# Design review: an antibody Fv against a Streptomycetaceae helix-turn-helix domain-containing protein

Target sequence: MDTAATASSVQRRLHSVEAAAALIGIGRTATYDAIRLGRLRTVRCGRRRLVPTEWIDEYVELLKREAEASA

Starting Fv: VH: QVQLVQSGAEVKKPGASVKVSCKASGYTFTDYGINWMRQAPGQGLEWMGWIDADDGEKKYADKFQGRVTFTLDTSISTAYMELSRLRSDDTAVYYCARSEIGITYFDYWGQGTLVTVSS VL: DVVMTQSPLSLPVTLGQPASISCRSSQSLVLSSSFNGLHWYLQKPGQSPQLLIYKVSNRFSGVPDRFSGSGSGTDFTLKISRVEAEDVGVYYCMQAYTTPLTFGQGTKLEIK

A model of the two together, with the target as the first chain:
Amino acid sequence: MDTAATASSVQRRLHSVEAAAALIGIGRTATYDAIRLGRLRTVRCGRRRLVPTEWIDEYVELLKREAEASA
Amino acid sequence: QVQLVQSGAEVKKPGASVKVSCKASGYTFTDYGINWMRQAPGQGLEWMGWIDADDGEKKYADKFQGRVTFTLDTSISTAYMELSRLRSDDTAVYYCARSEIGITYFDYWGQGTLVTVSS
Amino acid sequence: DVVMTQSPLSLPVTLGQPASISCRSSQSLVLSSSFNGLHWYLQKPGQSPQLLIYKVSNRFSGVPDRFSGSGSGTDFTLKISRVEAEDVGVYYCMQAYTTPLTFGQGTKLEIK
Repeated sequence: MDTAATASSVQRRLHSVEAAAALIGIGRTATYDAIRLGRLRTVRCGRRRLVPTEWIDEYVELLKREAEASA
Repeated sequence: QVQLVQSGAEVKKPGASVKVSCKASGYTFTDYGINWMRQAPGQGLEWMGWIDADDGEKKYADKFQGRVTFTLDTSISTAYMELSRLRSDDTAVYYCARSEIGITYFDYWGQGTLVTVSS
Repeated sequence: DVVMTQSPLSLPVTLGQPASISCRSSQSLVLSSSFNGLHWYLQKPGQSPQLLIYKVSNRFSGVPDRFSGSGSGTDFTLKISRVEAEDVGVYYCMQAYTTPLTFGQGTKLEIK
């Protein structure tokens, strides 16, 4: 069994803001702006702000809808 | 009993700076952002930007970038807005208002601070 | 920047009659079940603004049920079913869809 492949197959369900930014492919400032506007939703776990995988997907879909509406 | 209490009116000359305070009570200050607006006499409202009391992150409207600074003192639940190089068209009532992080409406507002800029 | 255009700018109303205020955005505000960045405020004479309606149609705590909001896309409406004396003031819509946050010019409601 490939230990690296096994580790890489584990899917995080909650991401740091920085990890969410990397997964979306946008900068830190854009990510925090989206969070503050409520366009990218987060949960709190203690003092940590985390982004569920599903809400990363929702944000990308929102951006797609916006691109279509402006066309 | 959420309350935002702002500092008193200011009269300034062009080229000076002004610092307006906004003291919060009745809620957990670090769970919210503070937004700053202004309203010139007889005019509508203009958003100046926000600062998150959670982490200190801030955003300035482009119009004010380079002239405005938002700061916090979380030990006394107070936000500050400083506007530099004042001009006569900066005469306005300045408001602070809170919003929960990730929420964009302003549920409670300060009473406003009149800043008059005249030569 | 998203421009918010209110109409009418002046709204004289007979006490007890309905009132309607329109707010139109210069670009479509794409709404979702979790995000509706259109809000309404009332600034009564001599006071700071107060929240009335958030996320298009939700009344803030303590706001009477004679106030209602609706709309989507570029067109949003605030309605008052029966205007009371305490409703006098300037009504502002605000978009918080994108930065900078922007307000309409205001609608001044007065009793005839």

The site on this helix-turn-helix protein is rich in arginine. It spans a helical stretch bearing Arg28, Asp33, Ile35, Arg36 and Leu37, a loop with Gly38, Arg39 and Arg41, a strand with Arg49, and a further helical surface with Leu62, Arg65 and Glu66. At the start, VH CDR-H2 meets Arg36 and its neighbours, while VL covers the loop and Glu66.

All structures and binding outcomes here are computed predictions, not measurements. Binder residues are marked VH or VL and numbered sequentially along each chain; unmarked residues are the target's. Each trial modifies the reference, meaning the best design so far.

## 1. VH position 33

The predicted binding outcome for VH p.Gly33Leu, compared with the starting design, is a gain. The CDR-H1 glycine has no lasting target contact, whereas leucine rests against Arg36, plausibly covering its nonpolar stem. The gain comes despite losing the VH Glu57 salt bridge to Arg28 and some packing on Asp33 and Arg49. This becomes the reference.

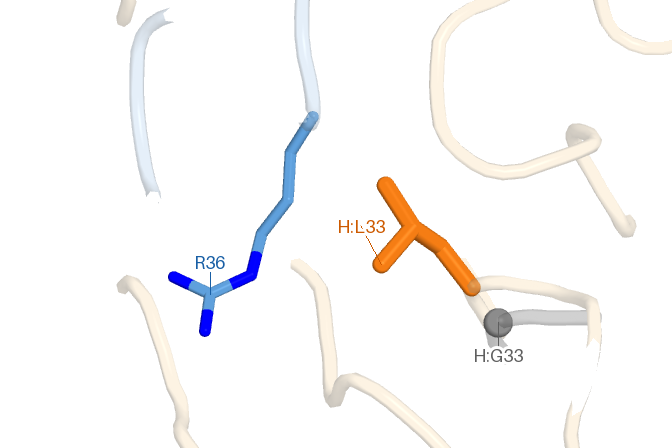
VH p.Gly33Leu beside Arg36, with the old residue in gray, the new in orange and the target in blue. In every panel, a dashed line is a polar contact in that particular model; a bond that most other predictions lack is treated as absent in the text.

## 2. VH positions 57 and 102, VL position 34

VH p.Glu57Arg + VH p.Gly102Glu + VL p.Ser34Asp is predicted to be affinity-reducing. VH Arg57 packs against Arg28 and Tyr32 but brings positive charge close to Arg28 and Arg36. In CDR-H3, VH Glu102 trades glycine's backbone hydrogen bonds with Ile35 and Arg36 for a bond to Thr42. VL Asp34 loses serine's contact with Arg41. Any of these could contribute, and none is kept.

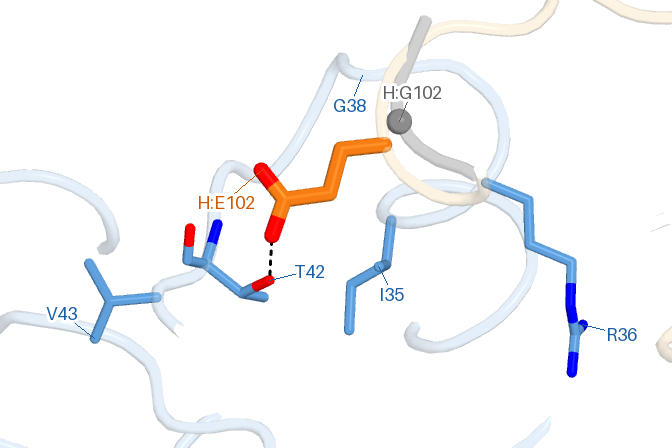
VH p.Gly102Glu with Ile35, Arg36, Gly38, Thr42 and Val43.

## 3. VH position 102

Under VH p.Gly102Thr, modelled affinity moves downward. The residue's backbone now bonds to Gly38 instead of Ile35 and Arg36. VH Thr104 gains a backbone bond to Arg36 but leaves Leu37, and VH Ile101 comes off Arg36. A branched side chain probably disturbs the close backbone fit that glycine permits. The reference stands.

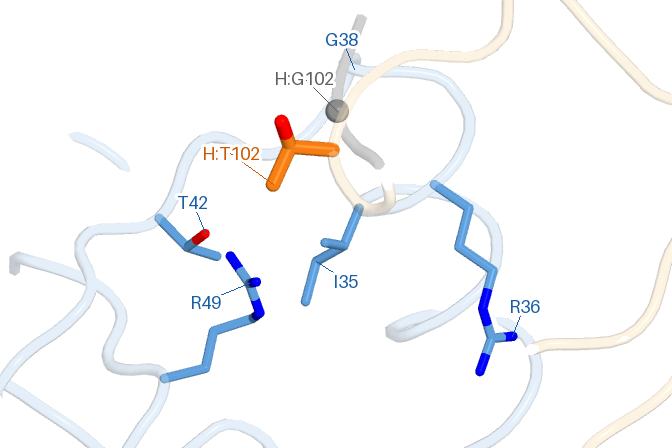
VH p.Gly102Thr with Ile35, Arg36, Gly38, Thr42 and Arg49.

## 4. VH positions 103 and 105, VL position 34

With VH p.Ile103Val + VH p.Tyr105Ala + VL p.Ser34Thr, the Fv is expected to bind more readily. VH residue 103 only grazes Arg36 in either form, VH residue 105 has no stable contact before or after, and VL Thr34 gives up serine's packing on Arg41. Nearby, VH Ile101 gains Ile35 while VH Thr104 loses Leu37. Smaller side chains may let CDR-H3 settle differently, but the contacts offer no clear explanation. All three mutations enter the reference.

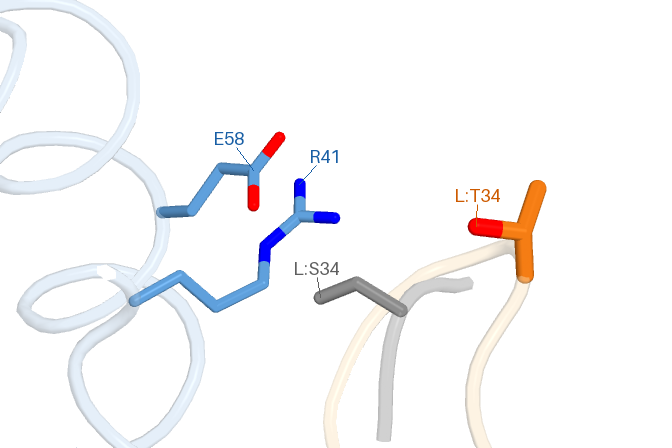
VL p.Ser34Thr with Arg41 and Glu58.

## 5. VH position 33, VL positions 32 and 97

When introduced together, VH p.Leu33Phe + VL p.Ser32Thr + VL p.Tyr97Trp impair predicted binding. In CDR-L3, VL Tyr97 packs against Glu66 and hydrogen-bonds to it; tryptophan, lacking the hydroxyl, merely brushes Leu37 and Arg39. VH Phe33 still lies against Arg36, though VH Ile101 no longer does, and VL residue 32 stays peripheral. Losing Glu66 is a plausible cause but is not isolated. The set is dropped.

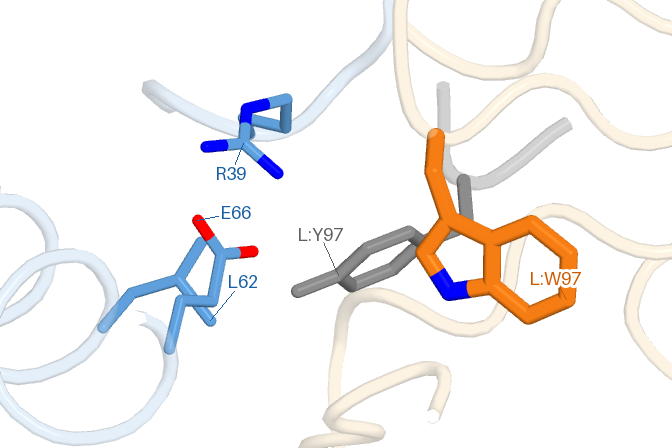
VL p.Tyr97Trp with Arg39, Leu62 and Glu66.

## 6. VH positions 59 and 100, VL position 97

The VH p.Lys59Gln + VH p.Glu100Tyr + VL p.Tyr97Asn variant looks, in prediction, like a far worse binder than the reference. Neutral VH Gln59 cannot keep lysine's salt bridge to Asp33. The shorter VL Asn97 loses Glu66 and makes a backbone hydrogen bond to Arg39, while VH residue 100 only skims Arg36 either way. Removing polar anchors on both chains may explain the size of the drop. Nothing carries forward.

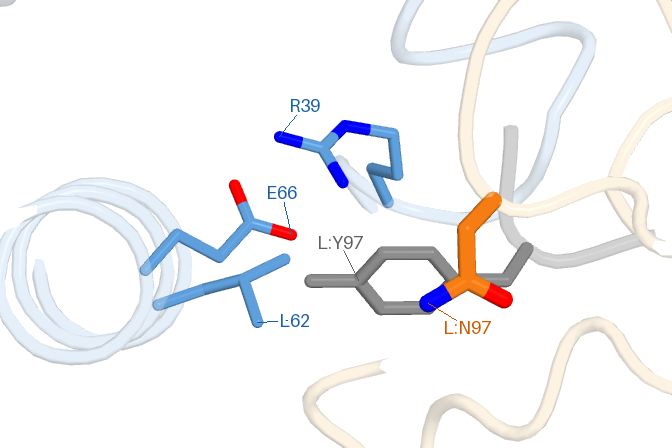
VL p.Tyr97Asn with Arg39, Leu62 and Glu66.

## 7. VH position 31

Against the reference, the computed outcome for VH p.Asp31Tyr is a loss. The CDR-H1 aspartate forms salt bridges with Arg44 and Arg47, whereas tyrosine finds no steady partner. VL Thr99 also loses Leu37. Negative charge appears to suit this basic edge better than an aromatic ring, and aspartate stays.

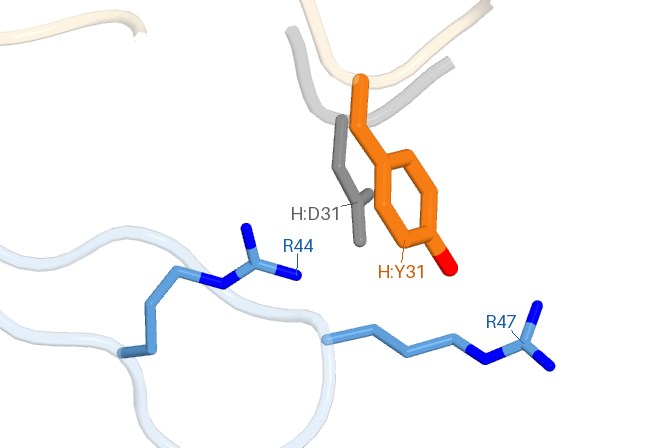
VH p.Asp31Tyr with Arg44 and Arg47.

## 8. VH position 102

The prediction classes VH p.Gly102Gln as affinity-reducing. Glutamine keeps the backbone bond with Arg36, hydrogen-bonds to the main chain of Ile35, Leu40 and Thr42, and packs against Gly38 and Arg41. However, glycine's backbone-to-backbone bond with Ile35 is gone. That pairing, or glycine's conformational freedom, may be worth more than the added contacts. Glycine is retained.

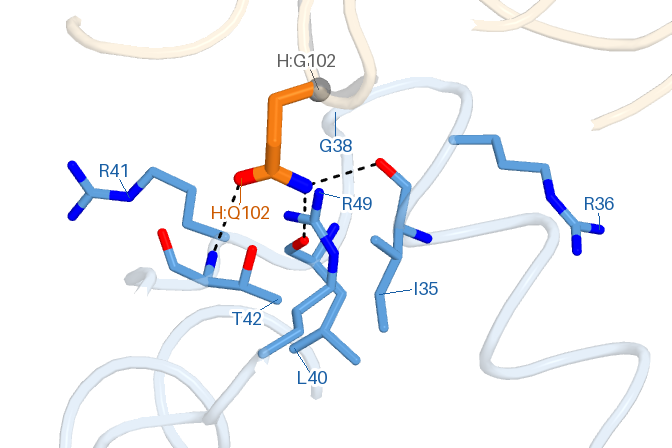
VH p.Gly102Gln with Ile35, Arg36, Gly38, Leu40, Arg41 and Thr42.

## 9. VH positions 33 and 101

Under VH p.Leu33Gly + VH p.Ile101Pro, predicted affinity falls. Reverting to glycine removes leucine's packing on Arg36, and proline loses isoleucine's hold on Ile35 and Arg36. Gains elsewhere, including a restored VH Glu57 salt bridge to Arg28, do not compensate. This fits trial 1 in suggesting that nonpolar cover around Arg36 matters, though proline's share is unknown. The reference is unchanged.

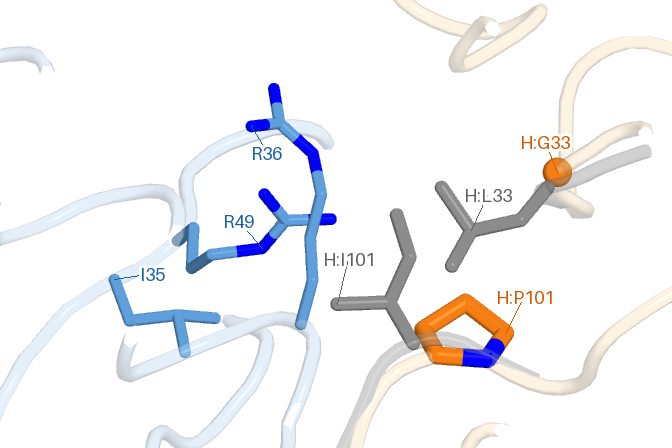
VH p.Leu33Gly + VH p.Ile101Pro with Ile35, Arg36 and Arg49.

## 10. VH position 101

Carrying VH p.Ile101Val, the Fv is predicted to bind about as before. Valine preserves the packing on Ile35 and Arg36 and adds contact with Arg49. Either branched hydrophobic residue seems adequate at this CDR-H3 position, and the reference keeps isoleucine.

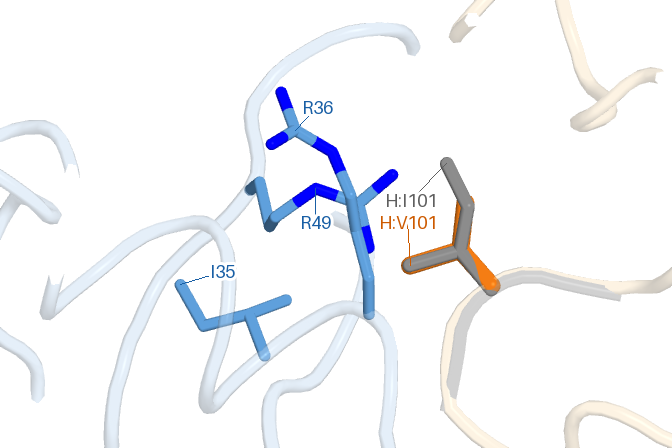
VH p.Ile101Val with Ile35, Arg36 and Arg49.

## 11. VH positions 54 and 55

Introduced into CDR-H2, VH p.Asp54Glu + VH p.Asp55Asn improves modelled binding. VH residue 54 has no persistent contact in either form. VH Asn55 gives up aspartate's salt bridge to Arg36 and only grazes Arg28 and Arg36, but VH Glu57 now forms salt bridges with both. Removing a neighbouring charge may free that glutamate to take a better position, although neither mutation is tested alone. Both join the reference.

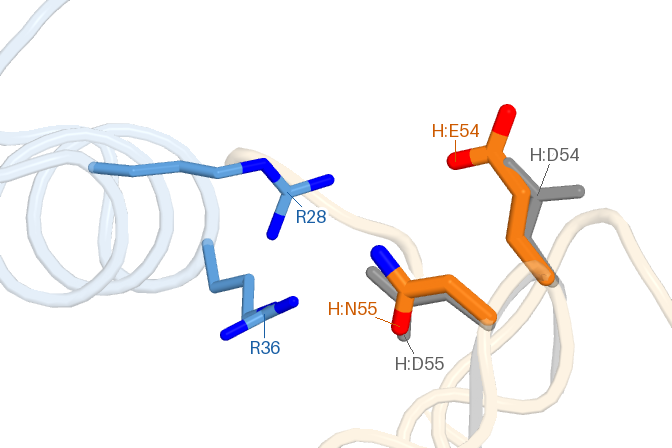
VH p.Asp54Glu + VH p.Asp55Asn with Arg28 and Arg36.

## 12. VH positions 50 and 102

The VH p.Trp50Leu + VH p.Gly102Glu variant is modelled as a much worse binder than the reference. The broad CDR-H2 tryptophan ring lies against Arg36 and Leu37, whereas leucine scarcely reaches Arg36. VH Glu102 adds packing, hydrogen bonds to Thr42 and a salt bridge to Arg49, but loses the backbone pairing with Ile35. Both the missing ring and the altered backbone contact may contribute. Neither mutation is adopted.

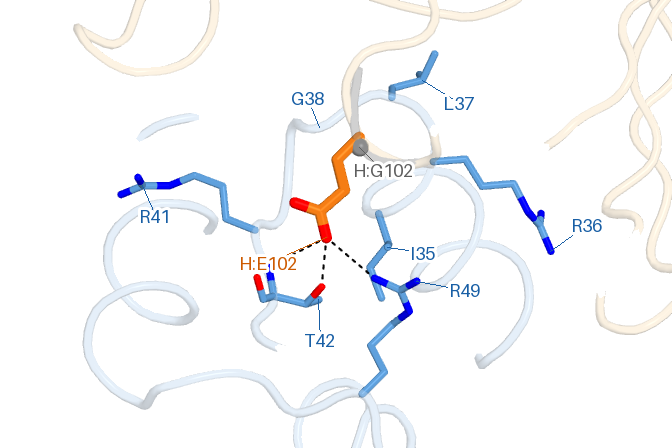
VH p.Gly102Glu with Ile35, Arg36, Leu37, Gly38, Arg41, Thr42 and Arg49.

## 13. VL position 32

The predicted outcome for VL p.Ser32Thr, relative to the reference, is a wash. The CDR-L1 serine lightly touches Arg41 and Glu58, and threonine, with its extra methyl group, packs against both. This closer contact apparently adds little, and serine stays.

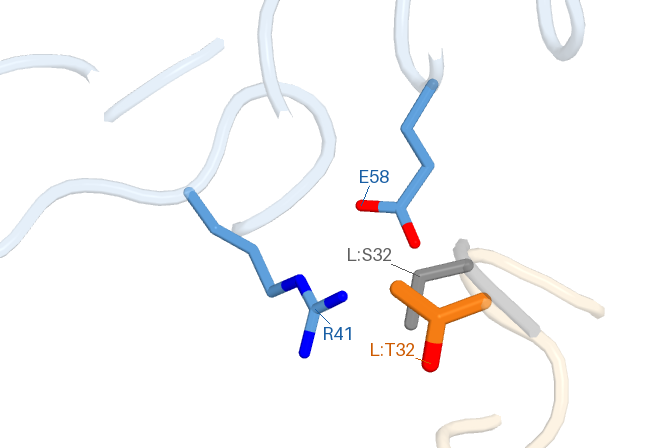
VL p.Ser32Thr with Arg41 and Glu58.

## 14. VH position 57, VL position 31

VH p.Glu57Ile + VL p.Leu31Gln is computed to be affinity-reducing. Isoleucine lies against Arg36 but cannot replace glutamate's salt bridges to Arg28 and Arg36. In CDR-L1, glutamine exchanges leucine's packing on Arg39 for a backbone hydrogen bond to Arg65, and VL Tyr97 loses Glu66. With losses on both chains, the cause cannot be assigned to one mutation. The reference holds.

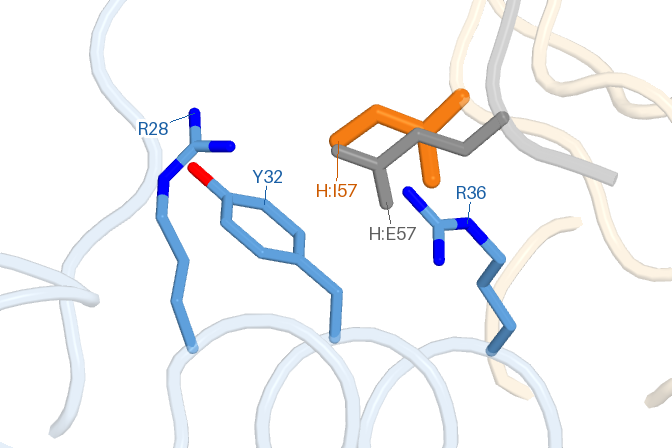
VH p.Glu57Ile with Arg28, Tyr32 and Arg36.

## 15. VH position 52

Under VH p.Asp52Tyr, predicted affinity drops sharply. The CDR-H2 aspartate both packs against Arg36 and forms a salt bridge with it. Tyrosine, bulky and uncharged, makes only glancing contact with Arg36, Arg44 and Arg49. As the sole mutation, it gives good grounds to infer that a compact acid suits this spot. Aspartate is kept.

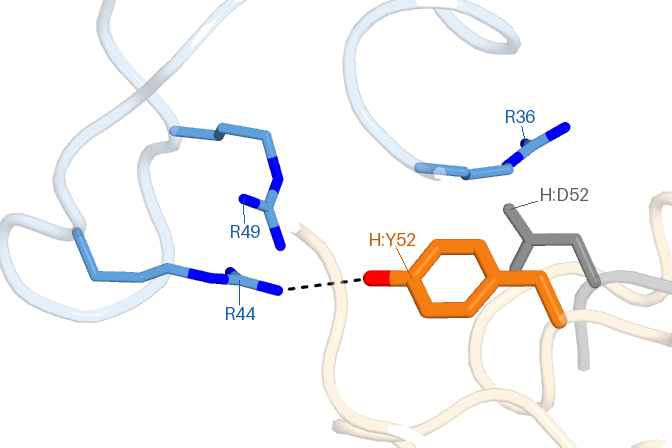
VH p.Asp52Tyr with Arg36, Arg44 and Arg49.

## 16. VH positions 57 and 58

With VH p.Glu57Ile + VH p.Lys58Thr, the Fv is expected to bind less readily. The salt bridges to Arg28 and Arg36 disappear, leaving isoleucine in faint contact with Arg36. VH residue 58 has no steady partner before or after, so the lost acid is the likelier cause, consistent with trial 14. The pair is not carried forward.

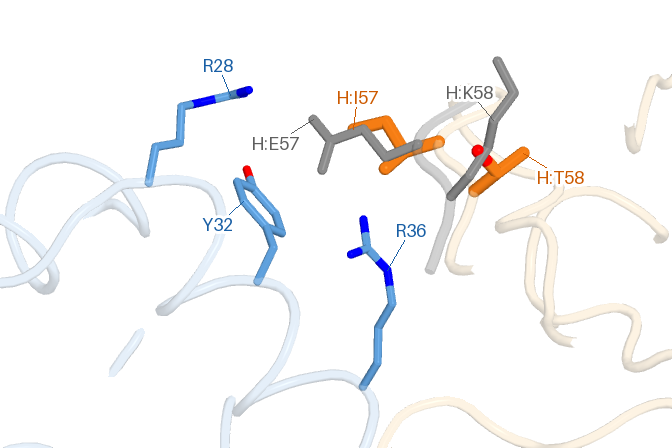
VH p.Glu57Ile + VH p.Lys58Thr with Arg28, Tyr32 and Arg36.

## The resulting design and what the target favors

The best design is the reference from trial 11, carrying VH p.Gly33Leu + VH p.Asp54Glu + VH p.Asp55Asn + VH p.Ile103Val + VH p.Tyr105Ala + VL p.Ser34Thr. It is predicted to bind far better than the start, with moderate confidence in the modelled interface.

Final Fv: VH: QVQLVQSGAEVKKPGASVKVSCKASGYTFTDYLINWMRQAPGQGLEWMGWIDAENGEKKYADKFQGRVTFTLDTSISTAYMELSRLRSDDTAVYYCARSEIGVTAFDYWGQGTLVTVSS VL: DVVMTQSPLSLPVTLGQPASISCRSSQSLVLSSTFNGLHWYLQKPGQSPQLLIYKVSNRFSGVPDRFSGSGSGTDFTLKISRVEAEDVGVYYCMQAYTTPLTFGQGTKLEIK

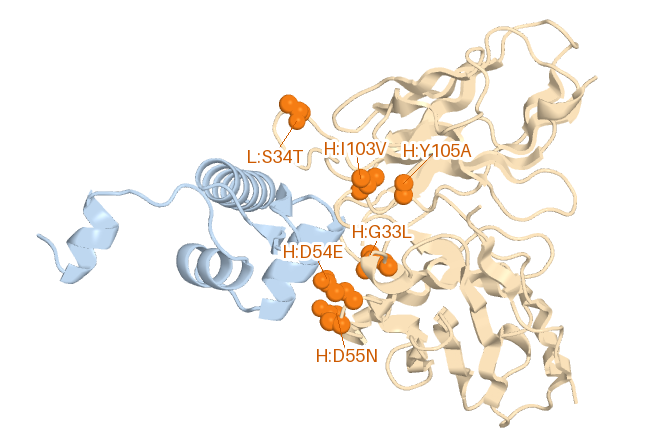
The final complex, with the target in pale blue, the binder in pale orange and side chains that differ from the start as orange spheres.

The predictions favor a binder that surrounds Arg36 with both negative charge and nonpolar surface. VH Asp52 supplies a compact acid, and VH Glu57 bridges Arg36 and Arg28. Packing comes from leucine at VH 33, tryptophan at VH 50, and isoleucine or valine at VH 101. Glycine at VH 102 pairs its backbone with Ile35 and Arg36.

Farther out, the predictions favor VH Lys59 opposite Asp33 and VL Tyr97 opposite Glu66, although these, like VH Trp50 and VH Glu57, are changed only alongside other mutations. Aspartate is preferred to tyrosine at VH 31, even though its salt bridges are not among the final model's main contacts.

The changes to avoid are removing the acids at VH 52 and 57, stripping the packing around Arg36, and adding a side chain at VH 102. Every design with threonine, glutamine or glutamate there is predicted to bind worse, even when the new residue touches more of the target.